# Fitting a nanobody to a helix-turn-helix domain

A protein surface that mixes oily side chains with acidic ones sets a chemical problem: a binder has to cover the nonpolar parts without stripping water from charges it cannot pair. The target here, a helix-turn-helix domain protein from an unclassified Pelotomaculum, presents such a surface to a nanobody.

Target sequence: MPERAILKKHREKLGLTQQQVADIASINIRQYQRFESGERRISGTSFRIGAAIADILELDVHELVYNHTVEAYLKEKKEMERLKNQSEEE

Starting nanobody: EVQLVESGGGLVQPGGSLRLSCAASGGTSSLSLVGWFRQAPGKEREFVAAINWAFGGTAYADSVKGRFTISADNSKNTAYLQMNSLKPEDTAVYYCAKFSGGGGSDWGQGTLVTVSS

The two are predicted to dock like this:
Amino acid sequence: MPERAILKKHREKLGLTQQQVADIASINIRQYQRFESGERRISGTSFRIGAAIADILELDVHELVYNHTVEAYLKEKKEMERLKNQSEEE
Amino acid sequence: EVQLVESGGGLVQPGGSLRLSCAASGGTSSLSLVGWFRQAPGKEREFVAAINWAFGGTAYADSVKGRFTISADNSKNTAYLQMNSLKPEDTAVYYCAKFSGGGGSDWGQGTLVTVSS
Repeated sequence: MPERAILKKHREKLGLTQQQVADIASINIRQYQRFESGERRISGTSFRIGAAIADILELDVHELVYNHTVEAYLKEKKEMERLKNQSEEE
Repeated sequence: EVQLVESGGGLVQPGGSLRLSCAASGGTSSLSLVGWFRQAPGKEREFVAAINWAFGGTAYADSVKGRFTISADNSKNTAYLQMNSLKPEDTAVYYCAKFSGGGGSDWGQGTLVTVSS
């Protein structure tokens, strides 16, 4: 599950709107929407904003950043094995 | 580890006011990111209000905007929900939660608010 979908799933589980998450995190709603659209990753923002969003949405920042990165890598590697192995990015 | 204890619930008439408190004890963190949720019988838990002391953000559910005010006093490890102009629809068990990024939040046991004539 991509990060944007995890953010959305956890937000909806808590019954929060995107505006409410943005308000609690003290960011503009457009800034928050970039995370749920996939235009931006939690790992690509300031630590304070990323930590706040993870806290609000009941997400483990370590699991969010590292486990999904590993899942994306494994999924890409599996697809590459179907088409024959190619060089990979880390 | 962290215990959250809600208080201030009770029976109140429509149009009345109540102030809920959420006192934190144990654990090592302040109430820097805290919220209130409520659950009426037969309904799903819903968000009420939240405050972020670290960055100064607040948010409210549309159903309570202008009537409820969340605040916190970090020196007392206590969060407050001032509830004004109460309606029968506000009847619920109110829970406070300390948001933490460890894959879950800490929750209190709840305090019952009944709005009835």

Residues are numbered sequentially along each chain, not by an antibody convention. Every structure and outcome here is computed, and none is measured in an experiment.

In the starting model, the nanobody's CDR2 loop lies over target I24 and S26, while CDR1 and CDR3 meet a helix end at target D55 and I56. CDR3 continues to target E58 and D60, and the framework rests against target L14, L16 and Q20. Each trial is made on, and compared with, the best design so far, called the working design.

## The surfaces around target I24 and D55

Trial 1 makes N52S in CDR2, and the call is that predicted binding stays flat. The binder's asparagine packs against target I24 and hydrogen-bonds to its backbone, whereas the shorter serine only grazes that residue. Losing these contacts has no evident cost, which suggests they contribute little. The working design keeps N52.

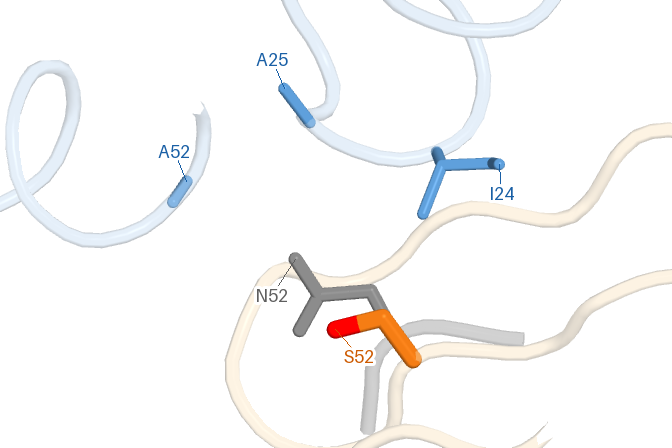
N52S beside target I24, A25 and A52, with the old side chain in gray, the new one in orange and the target's residues in blue. The close-ups each come from a single predicted structure, whose polar contacts are dashed; some don't hold up in repeat predictions, and the text doesn't count them.

Trial 2 combines F99L+G102Y+S105T in CDR3, and modelled binding is essentially unchanged. Binder F99 rests on target I56, but leucine only brushes D55, I56 and E58. The new tyrosine skims target D55, where glycine skimmed L59 and D60. Threonine retains the hydroxyl of binder S105 and its hydrogen bond to target E58, though not its packing. Small effects could be cancelling, and none of the three is adopted.

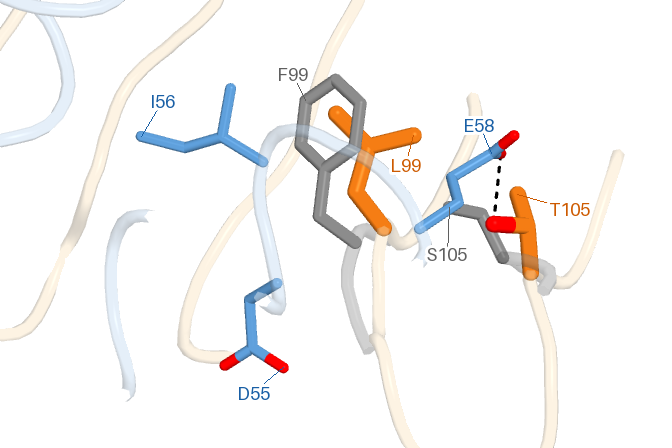
F99L and S105T near target D55, I56 and E58.

Trial 3 tests G101I, also in CDR3, and in silico it looks like a downgrade. Binder G101 uses its backbone to hydrogen-bond with target D55 and with the backbone of target D60. With isoleucine, no reliable bound arrangement emerges. A branched side chain may hinder such a close approach, so the glycine stays.

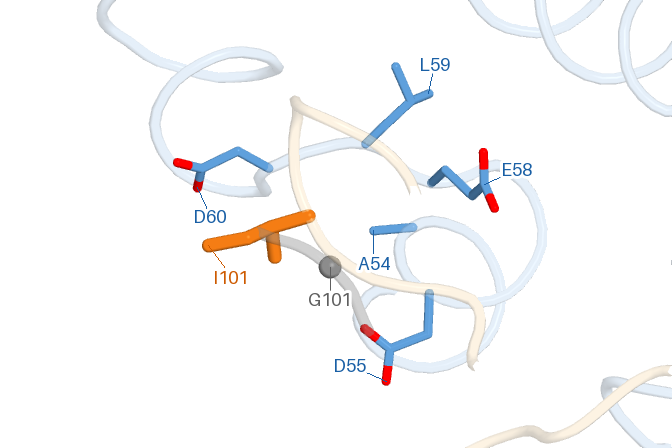
G101I among target A54, D55, E58, L59 and D60.

Trial 4 places N52W in CDR2, and next to the working design this variant is predicted to bind far worse. The asparagine's contacts with target I24 give way to a complex that cannot be modelled with confidence. Since serine is tolerated here, the likely trouble is too little room for tryptophan's double ring. It is discarded.

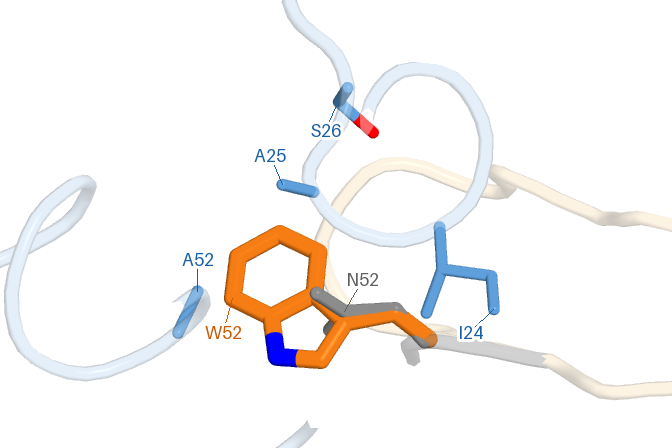
N52W laid onto the earlier design's pose, near target I24, A25, S26 and A52.

In trial 5, the binder with G101L underperforms the working design in the prediction. Leucine branches farther from the backbone than isoleucine, yet the binder's placement is again uncertain, with no dependable replacement for glycine's bonds to target D55 and D60. Moving the branch point evidently does not help, and G101 remains.

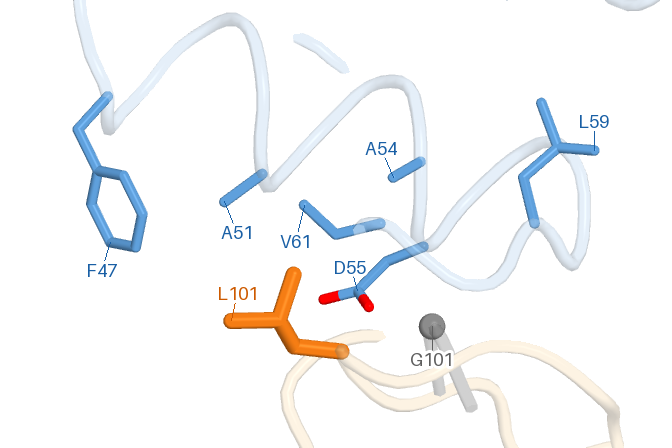
G101L near target A51, A54, D55, L59 and V61.

Trial 6 joins N52Y+A59F+G101E, which is expected to make the binder stick much less tightly. Two aromatic rings replace smaller CDR2 side chains that pack on target I24, and in A59's case on Q20 too. Glutamate, meanwhile, brings a negative charge to the CDR3 position that bonds with acidic target D55 and D60. No trustworthy pose results. Crowding and repulsion are both plausible, but no single substitution can be blamed, and the set is dropped.

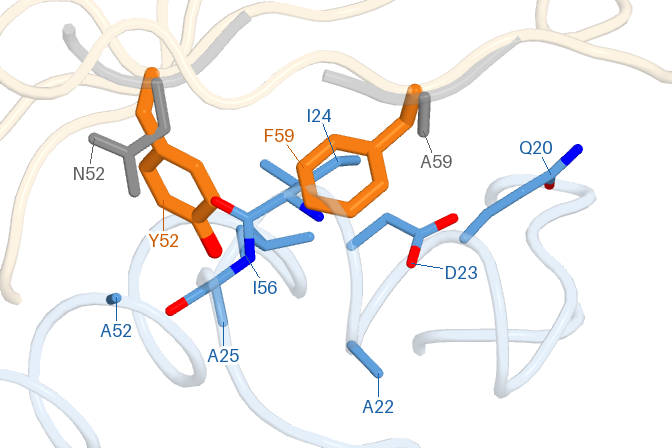
A59F and N52Y laid onto the earlier design's pose, near target Q20, D23, I24 and A25.

Trial 7 tries G101F, and computed binding is down. As with isoleucine and leucine, the model finds no convincing way to dock the binder. A flat ring thus does no better than a branched chain, suggesting that this stretch of CDR3 relies on glycine's small size or flexibility to reach target D55 and D60. The starting sequence is still the working design.

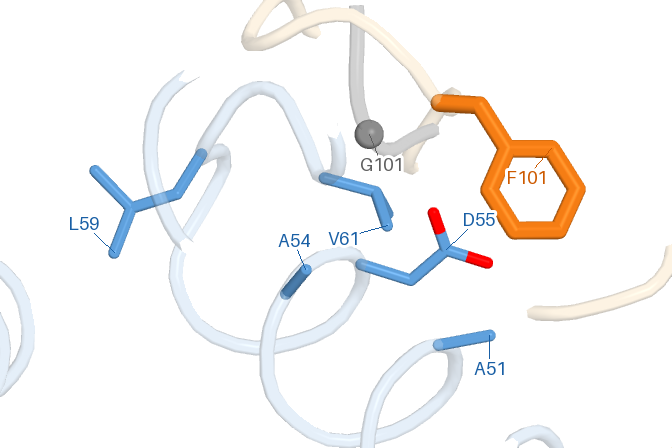
G101F beside target A51, A54, D55, L59 and V61.

## The target's helix end and S26 loop

Trial 8 introduces F99R in CDR3, and predicted binding is improved. Phenylalanine simply packs on target I56. Arginine hydrogen-bonds to the backbones of target D55 and I56, lies against D55 and E58, and forms a salt bridge with E58. The end of a helix typically exposes carbonyl oxygens, and with acids nearby this is a natural home for a positive hydrogen-bond donor. That probably outweighs two losses: binder G101's bond to target D55 and binder S105's packing on E58. F99R enters the working design.

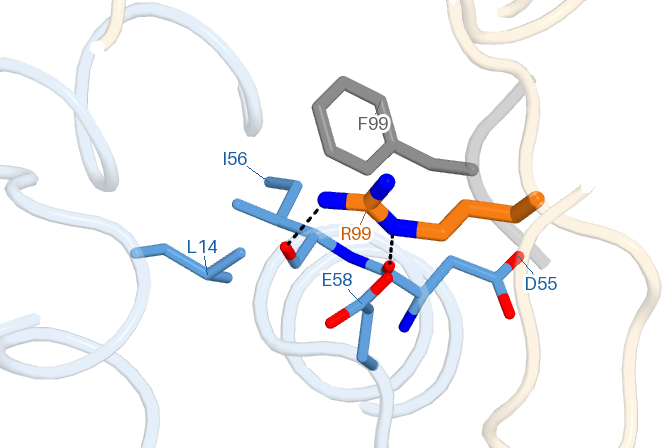
F99R with target L14, D55, I56 and E58.

Trial 9 makes G57L in CDR2, and in silico it looks like a large downgrade. Binder G57 starts out with a backbone hydrogen bond to target S26, and the leucine variant has no credible docked structure. Glycine can take backbone angles that other residues find costly, so the loop may need either that freedom or the empty space. G57 is retained.

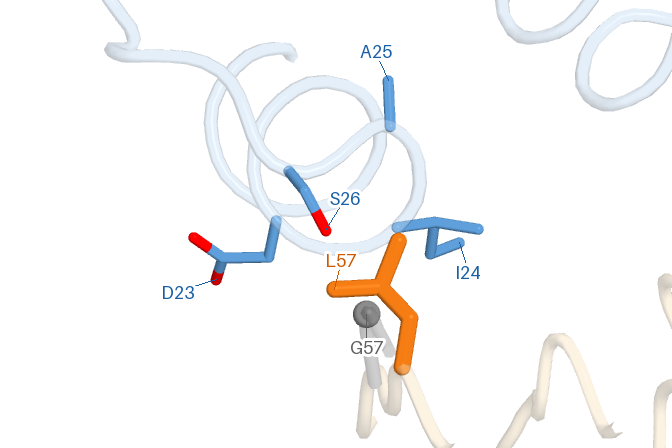
G57L laid onto the earlier design's pose, near target D23, I24, A25 and S26.

Trial 10 shortens a CDR1 side chain with L33V, and the variant is modelled to bind far worse than the working design. Like leucine, valine packs on target D55 and I56, and it also reaches I24. Binder S105 regains its packing on target E58, while binder R99 loses its bond to the I56 backbone. Leucine's shape may help seat the arginine, but the contacts do not explain so large a fall. L33 stays.

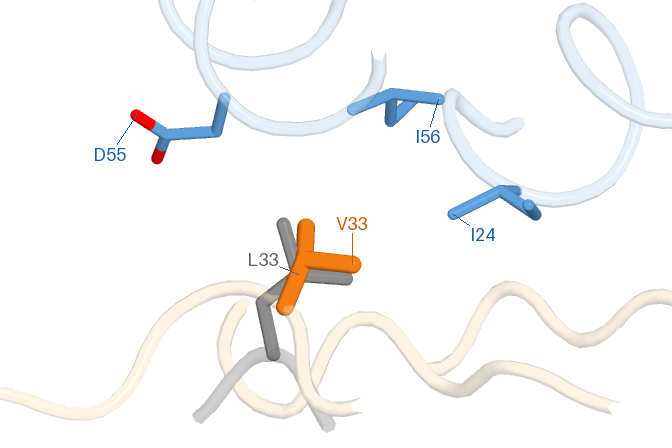
L33V against target I24, D55 and I56.

In trial 11, the binder with F55M+T58I+S100R is predicted to outbind the working design. In CDR2, methionine preserves phenylalanine's backbone bond to target S26 and its packing on R48 and A52, while isoleucine, like the threonine before it, only skims target D23 and I24. Position 100 in CDR3 has no lasting contact as either serine or arginine, and binder R99 loses its salt bridge to target E58. These contacts do not account for the gain. Extra positive charge near an acidic surface might help, but this trial cannot assign credit. All three are carried forward.

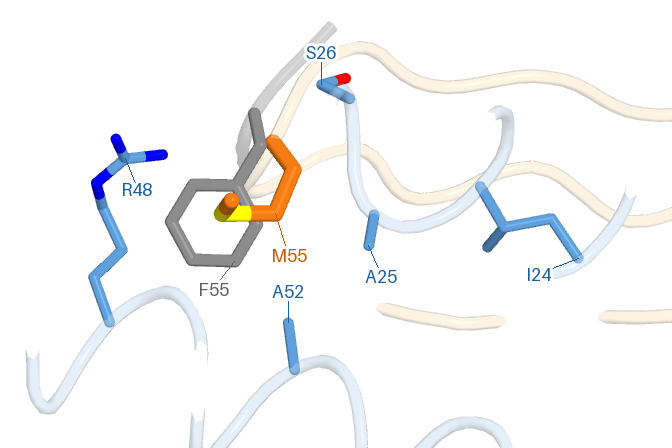
F55M near target I24, A25, S26, R48 and A52.

Trial 12 returns to CDR1 with L33E, which is expected to make the binder hold less tightly. Glutamate still packs on target I56, but it puts a negative charge close to D55, against which leucine rested. Binder R99 recovers its salt bridge, and binder G104 gains a backbone-to-backbone bond, both with target E58. Repulsion and the loss of leucine's nonpolar fit probably cost more than these bonds return, and the working design is unchanged.

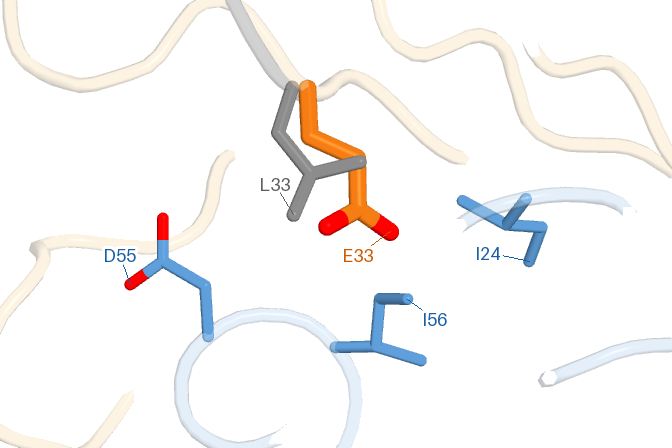
L33E beside target I24, D55 and I56.

## Along the CDR2 and CDR3 loops

For trial 13, G56T in CDR2, the computed call is flat binding. Glycine and threonine both make only glancing contact with target S26. Unlike its neighbor G57, this binder position accepts a side chain, apparently because it lies at the margin of the interface. With nothing gained, G56 is kept.

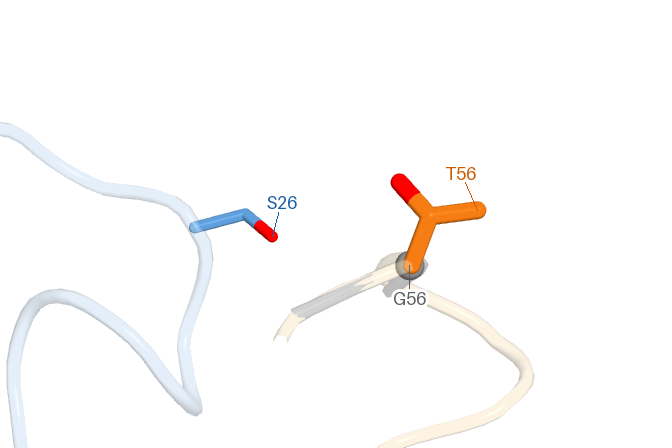
G56T next to target S26.

Trial 14 brings G103Y to CDR3, and modelled binding is impaired. Glycine lightly touches target E58, L59 and D60, and tyrosine adds only a faint contact with H10. Binder R99 gains a salt bridge to target D55 and trades its bond with the I56 backbone for one with L59, while binder G104 bonds to the E58 backbone. The ring seems to rearrange the loop without finding a pocket of its own. It is set aside.

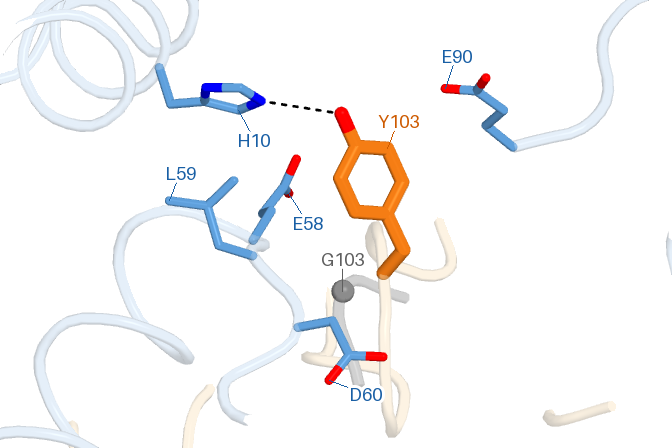
G103Y near target H10, E58, L59 and D60.

Trial 15 checks A59S in CDR2, and the prediction is a downgrade. Both side chains pack on target Q20 and I24, so the contacts alone reveal no cause. One likely reason is that serine's hydroxyl sheds water beside nonpolar I24 without gaining a hydrogen bond in return. The alanine is kept.

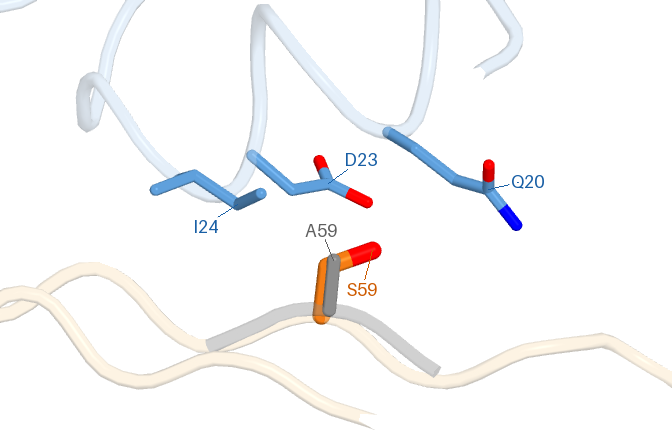
A59S against target Q20, D23 and I24.

Trial 16 makes G57M in CDR2, and against the working design the variant is predicted to bind far worse. At the position that began with a backbone bond to target S26, methionine leaves the pose as uncertain as leucine does. Even a flexible, unbranched chain appears not to fit, which strengthens the case for keeping glycine.

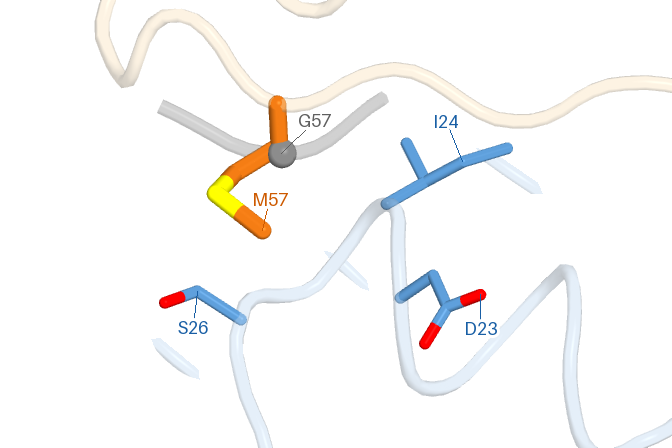
G57M laid onto the earlier design's pose, near target D23, I24 and S26.

Trial 17 reverses an earlier CDR2 substitution with M55F, and this binder roughly matches the working design in predicted binding. Phenylalanine keeps the backbone bond to target S26 and the packing on R48, though not on A52. Either hydrophobic side chain serves, so the gain in trial 11 more likely comes from T58I, S100R or both. M55 remains.

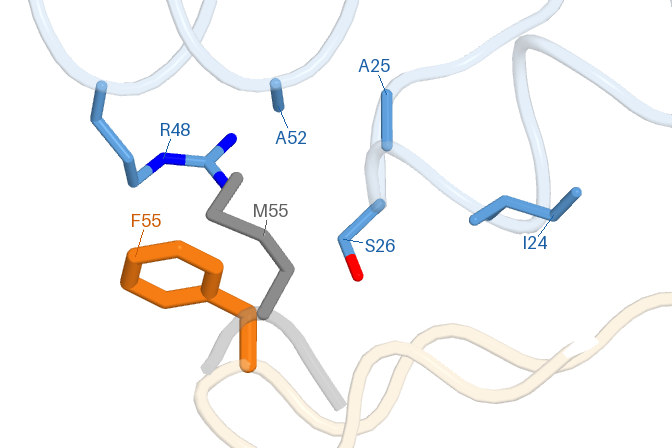
M55F near target I24, A25, S26, R48 and A52.

Trial 18 makes W53Q in CDR2, which is expected to make the binder stick more tightly. Neither tryptophan nor glutamine holds a consistent contact with the target, but nearby binder M55 now also packs on target I49. The effect is presumably indirect, with removal of the bulky ring perhaps letting the loop settle against the helix. W53Q is adopted.

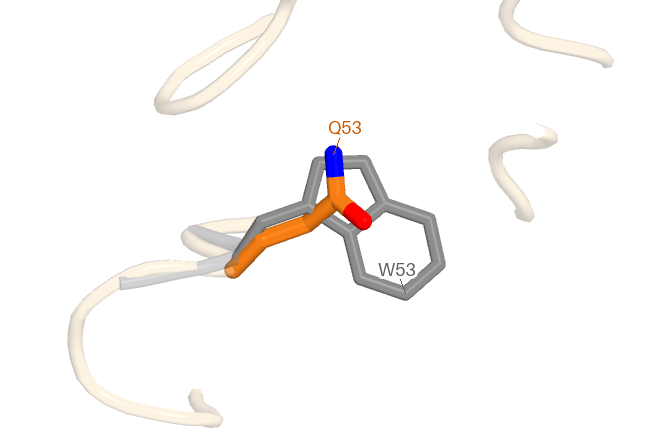
W53Q, with no target residue close enough to be drawn.

## The interface as a whole

The best design overall carries W53Q+F55M+T58I+F99R+S100R. It is predicted to bind far better than the starting nanobody, and its interface is modelled with confidence.

Final nanobody: EVQLVESGGGLVQPGGSLRLSCAASGGTSSLSLVGWFRQAPGKEREFVAAINQAMGGIAYADSVKGRFTISADNSKNTAYLQMNSLKPEDTAVYYCAKRRGGGGSDWGQGTLVTVSS

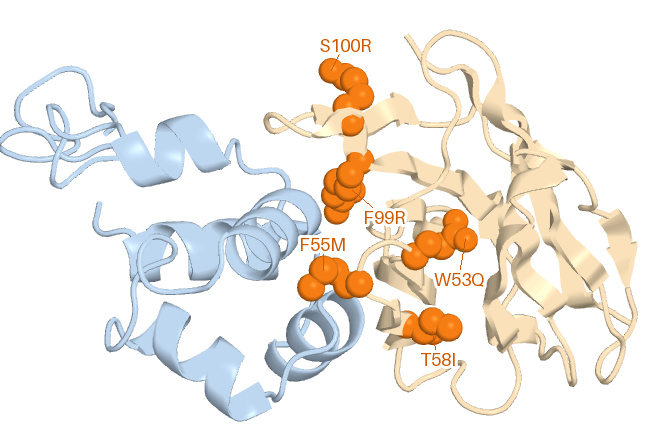
The whole final complex, with the target in pale blue, the binder in pale orange and the side chains that differ from the start as orange spheres.

At the target's acidic helix end, the predictions favor arginine at binder position 99, donating hydrogen bonds to the D55 and I56 backbones. Its salt bridges come and go without tracking the outcomes. Alongside it, binder L33 covers target D55 and I56 better than valine or glutamate, and a hydroxyl at binder position 105 bonds to target E58.

Over target I24, they favor compact binder residues: A50, asparagine or serine at 52, and alanine at 59. Binder position 55 suits a sizable hydrophobic side chain, with methionine spanning target A25, R48, I49 and A52 while its backbone bonds to S26. In the framework, binder F47 packs on target L16 and Q20, and the backbone of binder Y60 bonds to Q20, though neither position is varied. Away from direct contact, glutamine is preferred to tryptophan at binder position 53, and I58 and R100 are supported only as a pair.

The predictions argue against replacing binder glycines 57, 101 and 103 with large side chains, forcing a bulky ring into position 52, adding a hydroxyl at 59, or bringing a negative charge up to target D55.